Designing a minibinder against a DUF3107 domain-containing protein

An exposed strand edge poses a mixed chemical problem: its backbone offers hydrogen bonds, while the side chains around it may be oily, polar or charged. The site on this target, a DUF3107 domain-containing protein from Actinomycetota, set such an edge among valines, leucines and isoleucines, with arginines and lysine close by.

Target sequence: MEVKIGVRSVHRELVVETELTAEQVEEELGKSLSTDRGIFTLTDVKGRKVLIPISSLGFIEIGEEEARPVGFGGTL

Starting binder, 89 residues: SNYGLDFDENELTKEDIIYLGQVMIFPVDEKNGRFMLKDLRKAKRNLKKLRRLFDKLIKEEDDFILRENAENVDIFIDFVDAEIKKALQ

All structures and outcomes here were computed rather than measured, so each statement about binding is a prediction from a modelled interface.

In the starting model, the binder's first strand and the following loop paired with the target backbone at Gly47, Lys49 and Leu51. Its first helix lay against target Val7, Val10 and Arg12, and its third covered Ile39, Leu51 and Pro53. Each round altered the working design, meaning the best variant so far, and was compared with it.

1. Bearing the D74E change, the binder was predicted to bind with essentially unchanged strength. Binder Asp74, on the third helix, only grazed target Arg37, and the longer glutamate did the same with the same charge. Asp74 was kept.

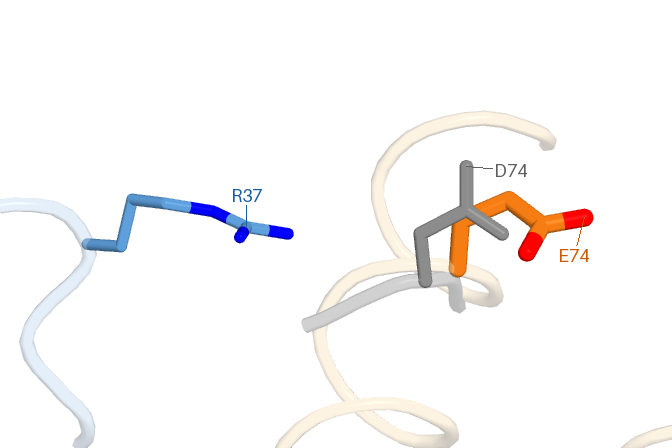
D74E beside target Arg37, with the old side chain in gray, the new one in orange and the target in blue. The close-ups each come from a single predicted structure, whose polar contacts are dashed; the discussion ignores those that don't recur across predictions.

2. When F76Y was put into the binder, predicted affinity fell. Binder Phe76, on the third helix, had rested against target Ile39, Leu51 and Pro53. The variant could not be placed reliably, but a hydroxyl would plausibly be costly to bury among those nonpolar groups. Phe76 stayed.

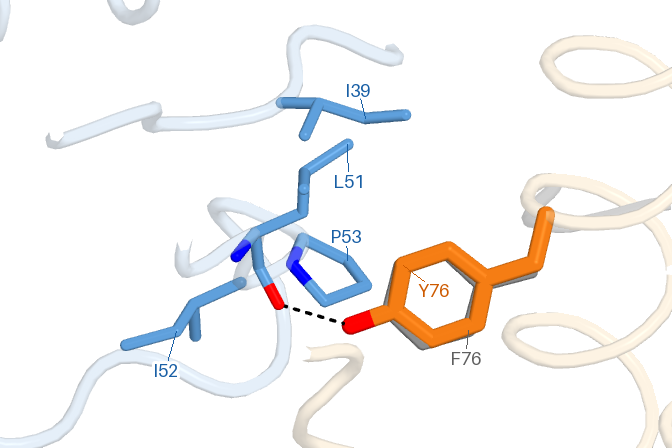
F76Y with target Ile39, Leu51, Ile52 and Pro53.

3. The prediction for E15L, P27Q and E68L together was affinity-reducing. Binder Glu15, on the first helix, had skimmed target Val10 and Arg12; Pro27, on the strand, had brushed Gly47 and Arg48; and Glu68, on the third helix, had formed a salt bridge with Arg8. With no dependable model of the variant, no single change could be blamed, and all were dropped.

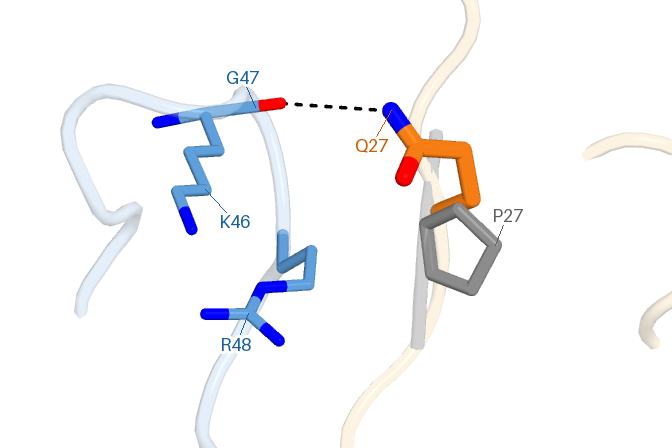
P27Q with target Lys46, Gly47 and Arg48.

4. With E68D, the binder was expected to bind about as strongly as before. The shorter aspartate lost the salt bridge to target Arg8 and found no lasting partner, which suggested that this charge pair contributed little. The working design retained Glu68.

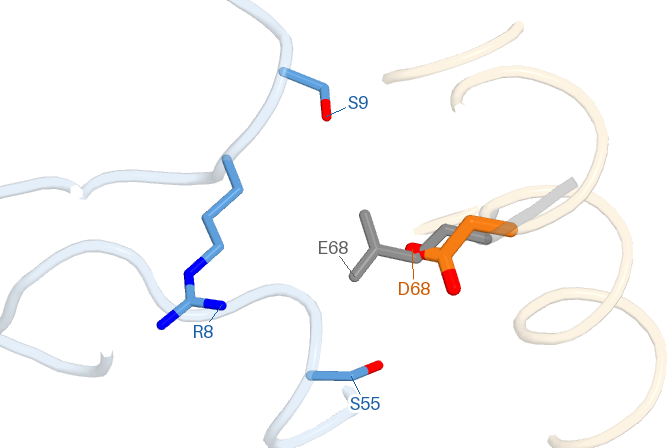
E68D with target Arg8, Ser9 and Ser55.

5. When F26D was introduced, computed affinity fell sharply. Binder Phe26, on the strand, had made a backbone hydrogen bond with target Lys49 and laid its ring against Leu51. The variant's placement was uncertain, but aspartate suits strands poorly and would bring charge beside a leucine, either of which might disturb the pairing. The change was discarded.

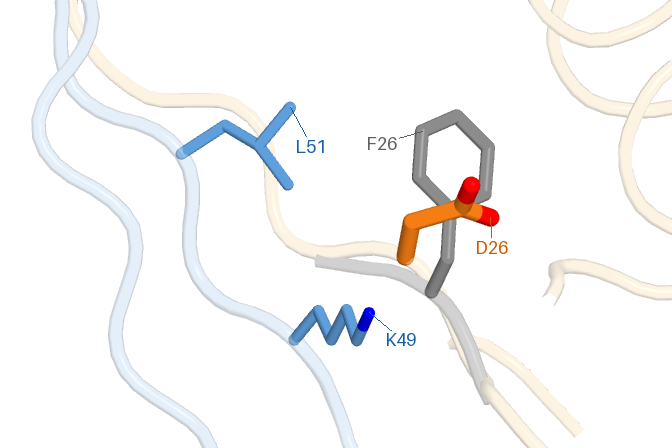
F26D with target Lys49 and Leu51.

6. The F79D change was predicted to reduce affinity. Binder Phe79, on the third helix, had covered target Ile39 and Leu51. No trustworthy arrangement emerged for the variant, though a small carboxylate would presumably be a poor cover for these hydrocarbon side chains. Phe79 remained.

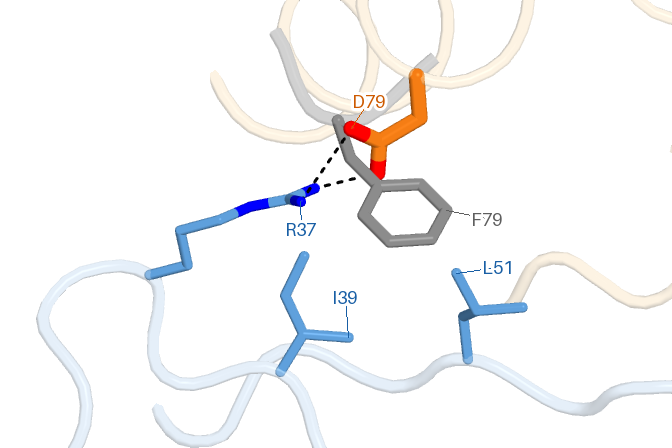
F79D with target Arg37, Ile39 and Leu51.

7. Carrying Y3F, the binder had much the same predicted binding strength. This position, in a loop near the binder's amino terminus, made no persistent target contact with or without its hydroxyl. Tyr3 was kept.

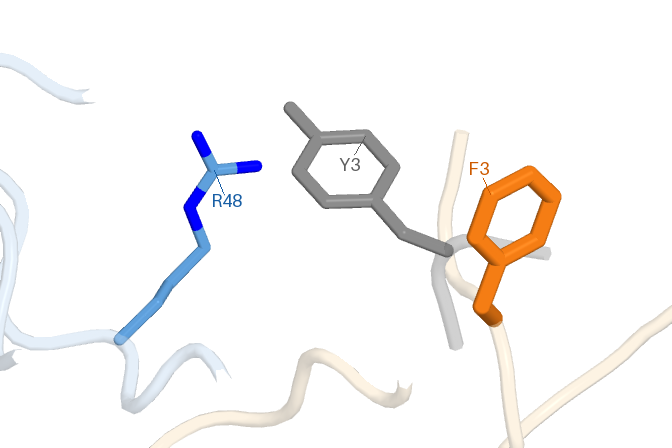
Y3F with target Arg48.

8. When R41K was put into the binder, modelled affinity held. The change exchanged one positive side chain for another on the second helix, where neither engaged the target steadily. The working design stayed as it was.

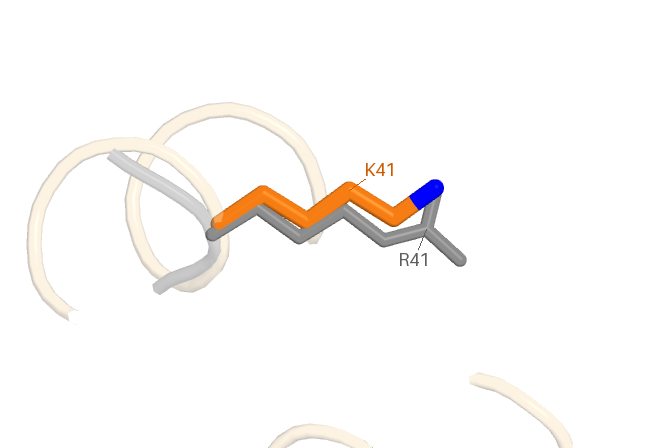
R41K, with no target residue near enough to be drawn.

9. The prediction for F26L was strongly affinity-enhancing. Binder Leu26 kept the backbone hydrogen bond to target Lys49 but gave up the ring's packing against Leu51. Elsewhere, binder Gln22 gained a hydrogen bond to target Ser56, and binder Val28 settled against Gly47. A smaller side chain without aspartate's charge may have let the neighbouring segments seat better. This variant became the working design.

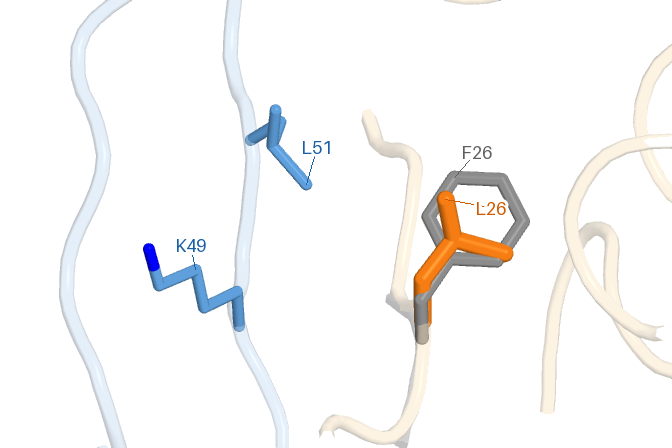
F26L with target Lys49 and Leu51.

10. Bearing D16W, I18W and V28H, the binder was predicted to bind far less strongly. On the first helix, Asp16 had formed a salt bridge with target Arg12 and Ile18 had touched Val10, but neither tryptophan held a contact. In the loop, binder His28 still leaned on target Lys49 but lost the backbone bond and packing with Gly47. Binder Tyr19 also left target Val7 and Arg12. Despite some new packing elsewhere, the combined bulk seemed to dislodge helix and loop, and the changes were dropped.

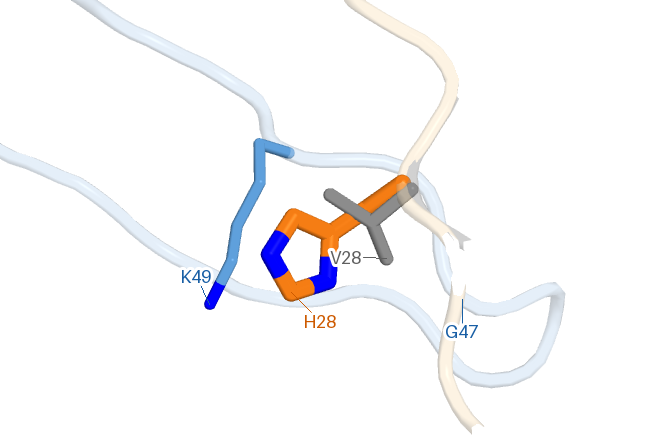
V28H with target Gly47 and Lys49.

11. When L26Q, D78R and F79Y went in together, predicted affinity held. Binder Gln26 preserved the backbone bond to target Lys49, and Tyr79 still covered Ile39 and Leu51. On the third helix, Arg78 replaced a salt bridge to target Arg37 with a close approach of like charges. The interface apparently tolerated this, although opposing effects could have cancelled. None of the changes was carried forward.

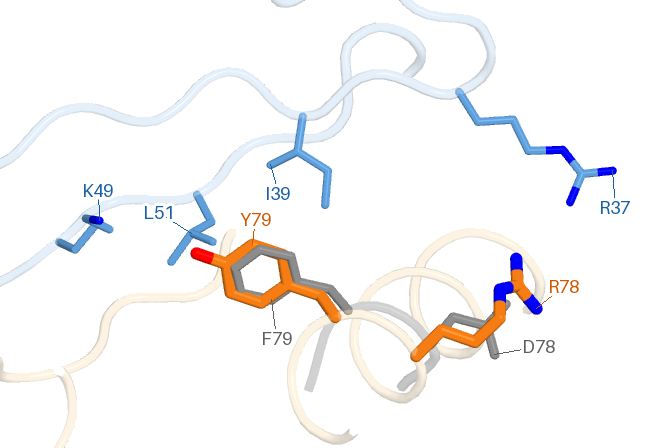
F79Y and D78R with target Arg37, Ile39, Lys49 and Leu51.

12. The combination of Q22R, M24Q and N72R was computed to reduce affinity greatly. Binder Arg22, on the first helix, lost glutamine's hydrogen bond to target Ser56, while Gln24 preserved the strand's contacts with Leu51. On the third helix, Arg72 still bonded to target Ser55 and Ser56 but left Pro53. The binder's amino terminus gained contacts, yet its Glu15 and Ile18 came off target Val10, and its Tyr19 off Val7. The long arginines may have displaced the first helix. The set was rejected.

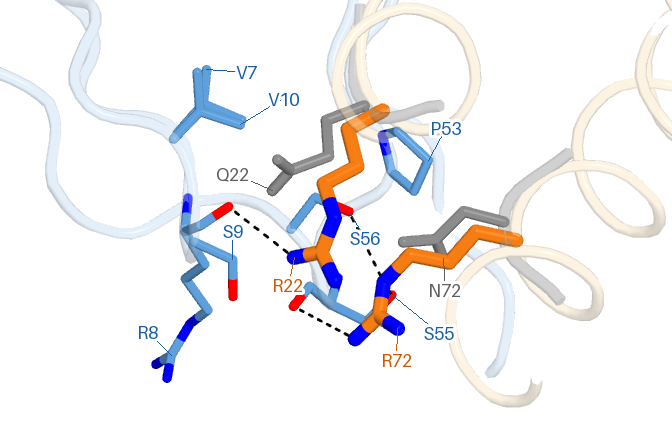
Q22R and N72R with target Val7, Arg8, Pro53, Ser55 and Ser56.

13. With I18Y, the binder was expected to bind less strongly. Binder Ile18 had packed against target Val10, whereas tyrosine only brushed Ser9 and Val10. Contacts gained from binder Ile65 to target Ser9 and from Glu68 to Arg8 apparently did not make up for the ring's poorer fit. Ile18 stayed.

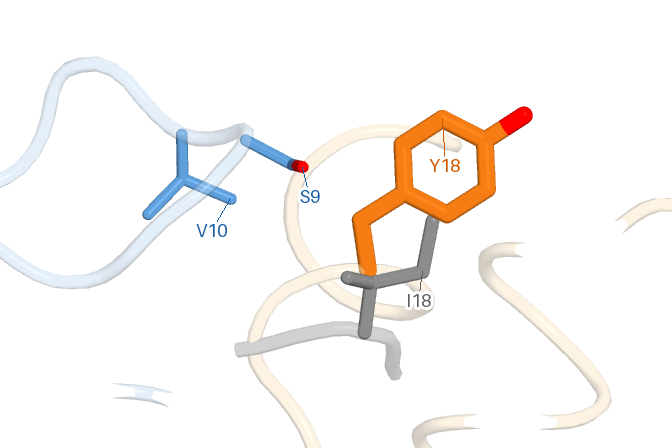
I18Y with target Ser9 and Val10.

14. When P27T was introduced, computed affinity fell. Proline and threonine alike made only glancing contact with target Gly47 and Arg48, and binder Leu26 even gained packing against Leu51. The contacts did not explain the loss, though proline's rigidity may have helped shape the strand. Pro27 was retained.

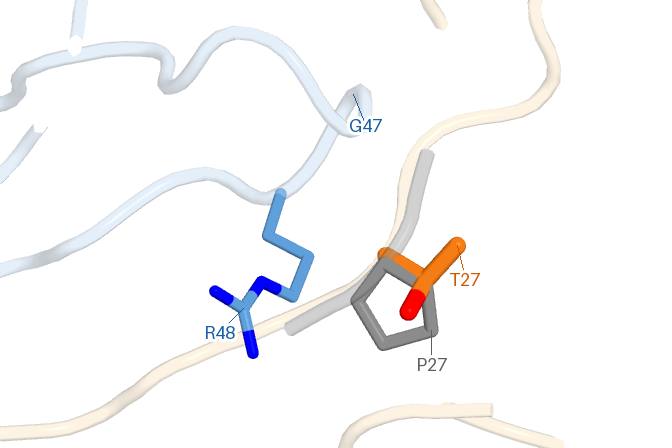
P27T with target Gly47 and Arg48.

15. The prediction for F76K was affinity-reducing. In the working design, Phe76 lay against target Leu51 and Pro53, and lysine kept only Pro53. Binder Gln22 lost its bond to target Ser56, although binder Asn2 reached Arg48 and Tyr3 reached Val16 and Asp44. As with tyrosine at position 76, a polar tip seemed ill suited to this oily patch. The change was dropped.

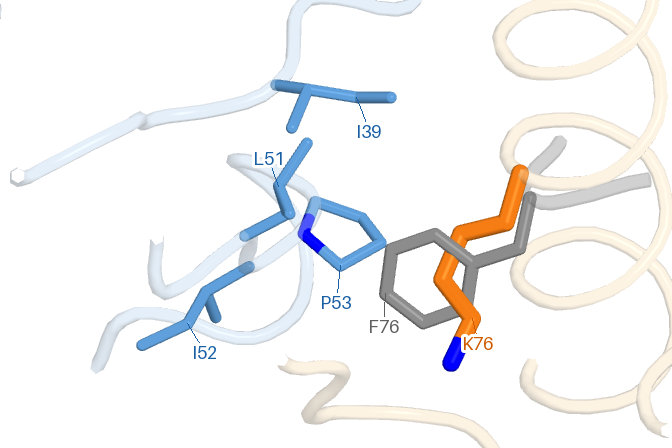
F76K with target Ile39, Leu51, Ile52 and Pro53.

16. Bearing E15P, I75L and F76N, the binder was predicted to bind less strongly. Binder Pro15 loosened the contact with target Val10. On the third helix, Leu75 kept target Arg37 and Ile39 and added Pro53, while Asn76 lost Leu51. Another polar replacement for Phe76 was a plausible cause, but so was proline in a helix, and the round could not separate them. The working design was unchanged.

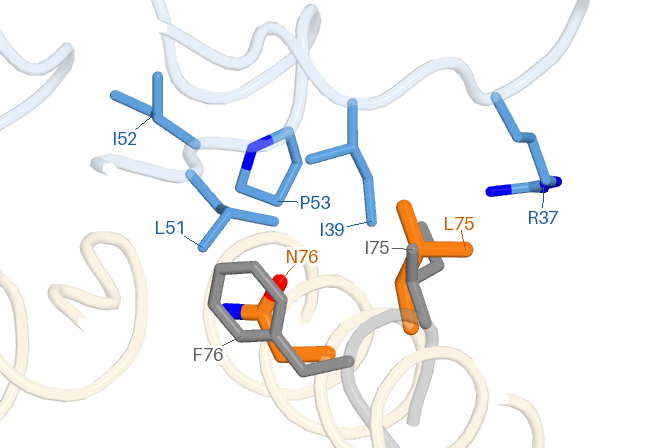
F76N and I75L with target Arg37, Ile39, Leu51 and Pro53.

17. When E11K, D16E and Q22A were put into the binder, predicted affinity rose. Binder loop position 11 had no stable target contact before or after, and Glu16 gave up the salt bridge to target Arg12. Ala22 lost glutamine's hydrogen bonds to the target's Arg8 backbone and Ser56, and touched the surface only lightly. Meanwhile, binder Glu15 gained hydrogen bonds to target His11, including its backbone. A small residue at position 22 may have let the helix settle differently, but no change was tested alone. All three entered the working design.

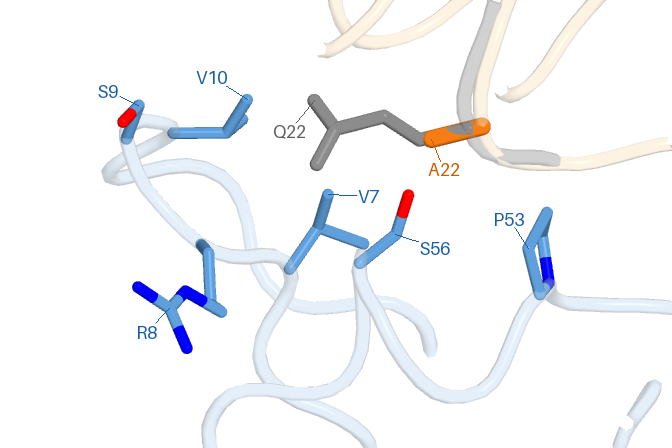
Q22A with target Val7, Arg8, Pro53 and Ser56.

18. The I25V change was predicted to enhance affinity. Binder Val25, on the strand, packed against target Arg48 and Val50 as isoleucine had, while binder Tyr3 gained packing against Val16 and Asp44 and a hydrogen bond to Asp44. Trimming one carbon preserved the branched shape that suits strands and perhaps eased the approach of the amino-terminal loop. Similar Tyr3 contacts had appeared in round 15, however, so they did not guarantee a gain. Val25 was carried forward.

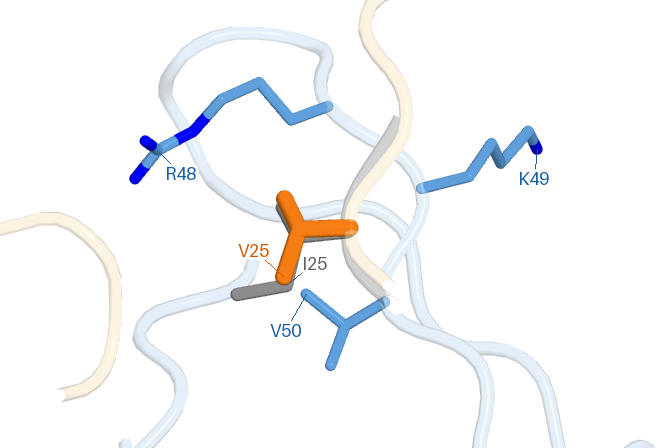
I25V with target Arg48, Lys49 and Val50.

The best design of the series combined E11K, D16E, Q22A, I25V and F26L. Its predicted binding was far better than that of the start, and its interface was modelled with confidence.

Final binder: SNYGLDFDENKLTKEEIIYLGAVMVLPVDEKNGRFMLKDLRKAKRNLKKLRRLFDKLIKEEDDFILRENAENVDIFIDFVDAEIKKALQ

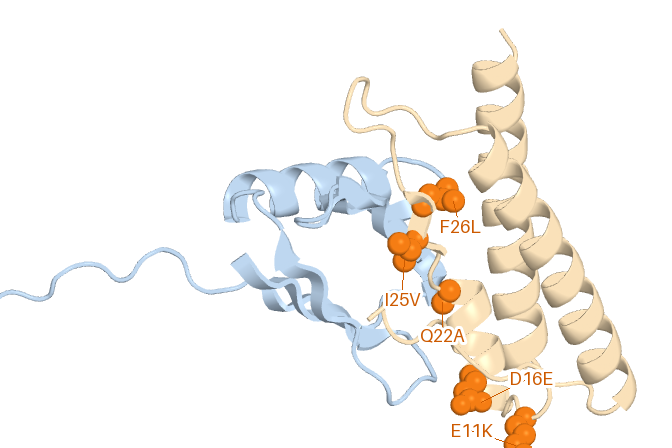
The final complex, with the target in pale blue, the binder in pale orange and the side chains that differ from the start as orange spheres.

Overall, the predictions favored a binder whose strand paired with the target's edge, through backbone bonds from binder Met24 to target Leu51 and from Leu26 to Lys49. Modest, uncharged side chains suited this strand. Valine was preferred to isoleucine at position 25 and leucine to phenylalanine at 26, where glutamine was also tolerated alongside other changes. Proline did better than threonine at 27.

On either side, the models favored nonpolar cover. Binder Phe76 and an aromatic ring at 79 lay over the patch formed by target Ile39, Leu51 and Pro53, with Ile75 alongside and Asn72 bonding to target Ser55 and Ser56. On the first helix, Ile18 and Tyr19 covered target Val10, Glu15 bonded to His11, and alanine at 22 belonged to the preferred combination. Binder Tyr3 extended the interface to target Val16 and Asp44. Individual salt bridges to the target's arginines appeared dispensable.

The predictions argued against aspartate at binder positions 26 and 79, polar groups at 76 and tyrosine at 18. They also disfavored, on the evidence of combined changes only, added bulk at 16, 18 and 28 and arginines at 22 and 72.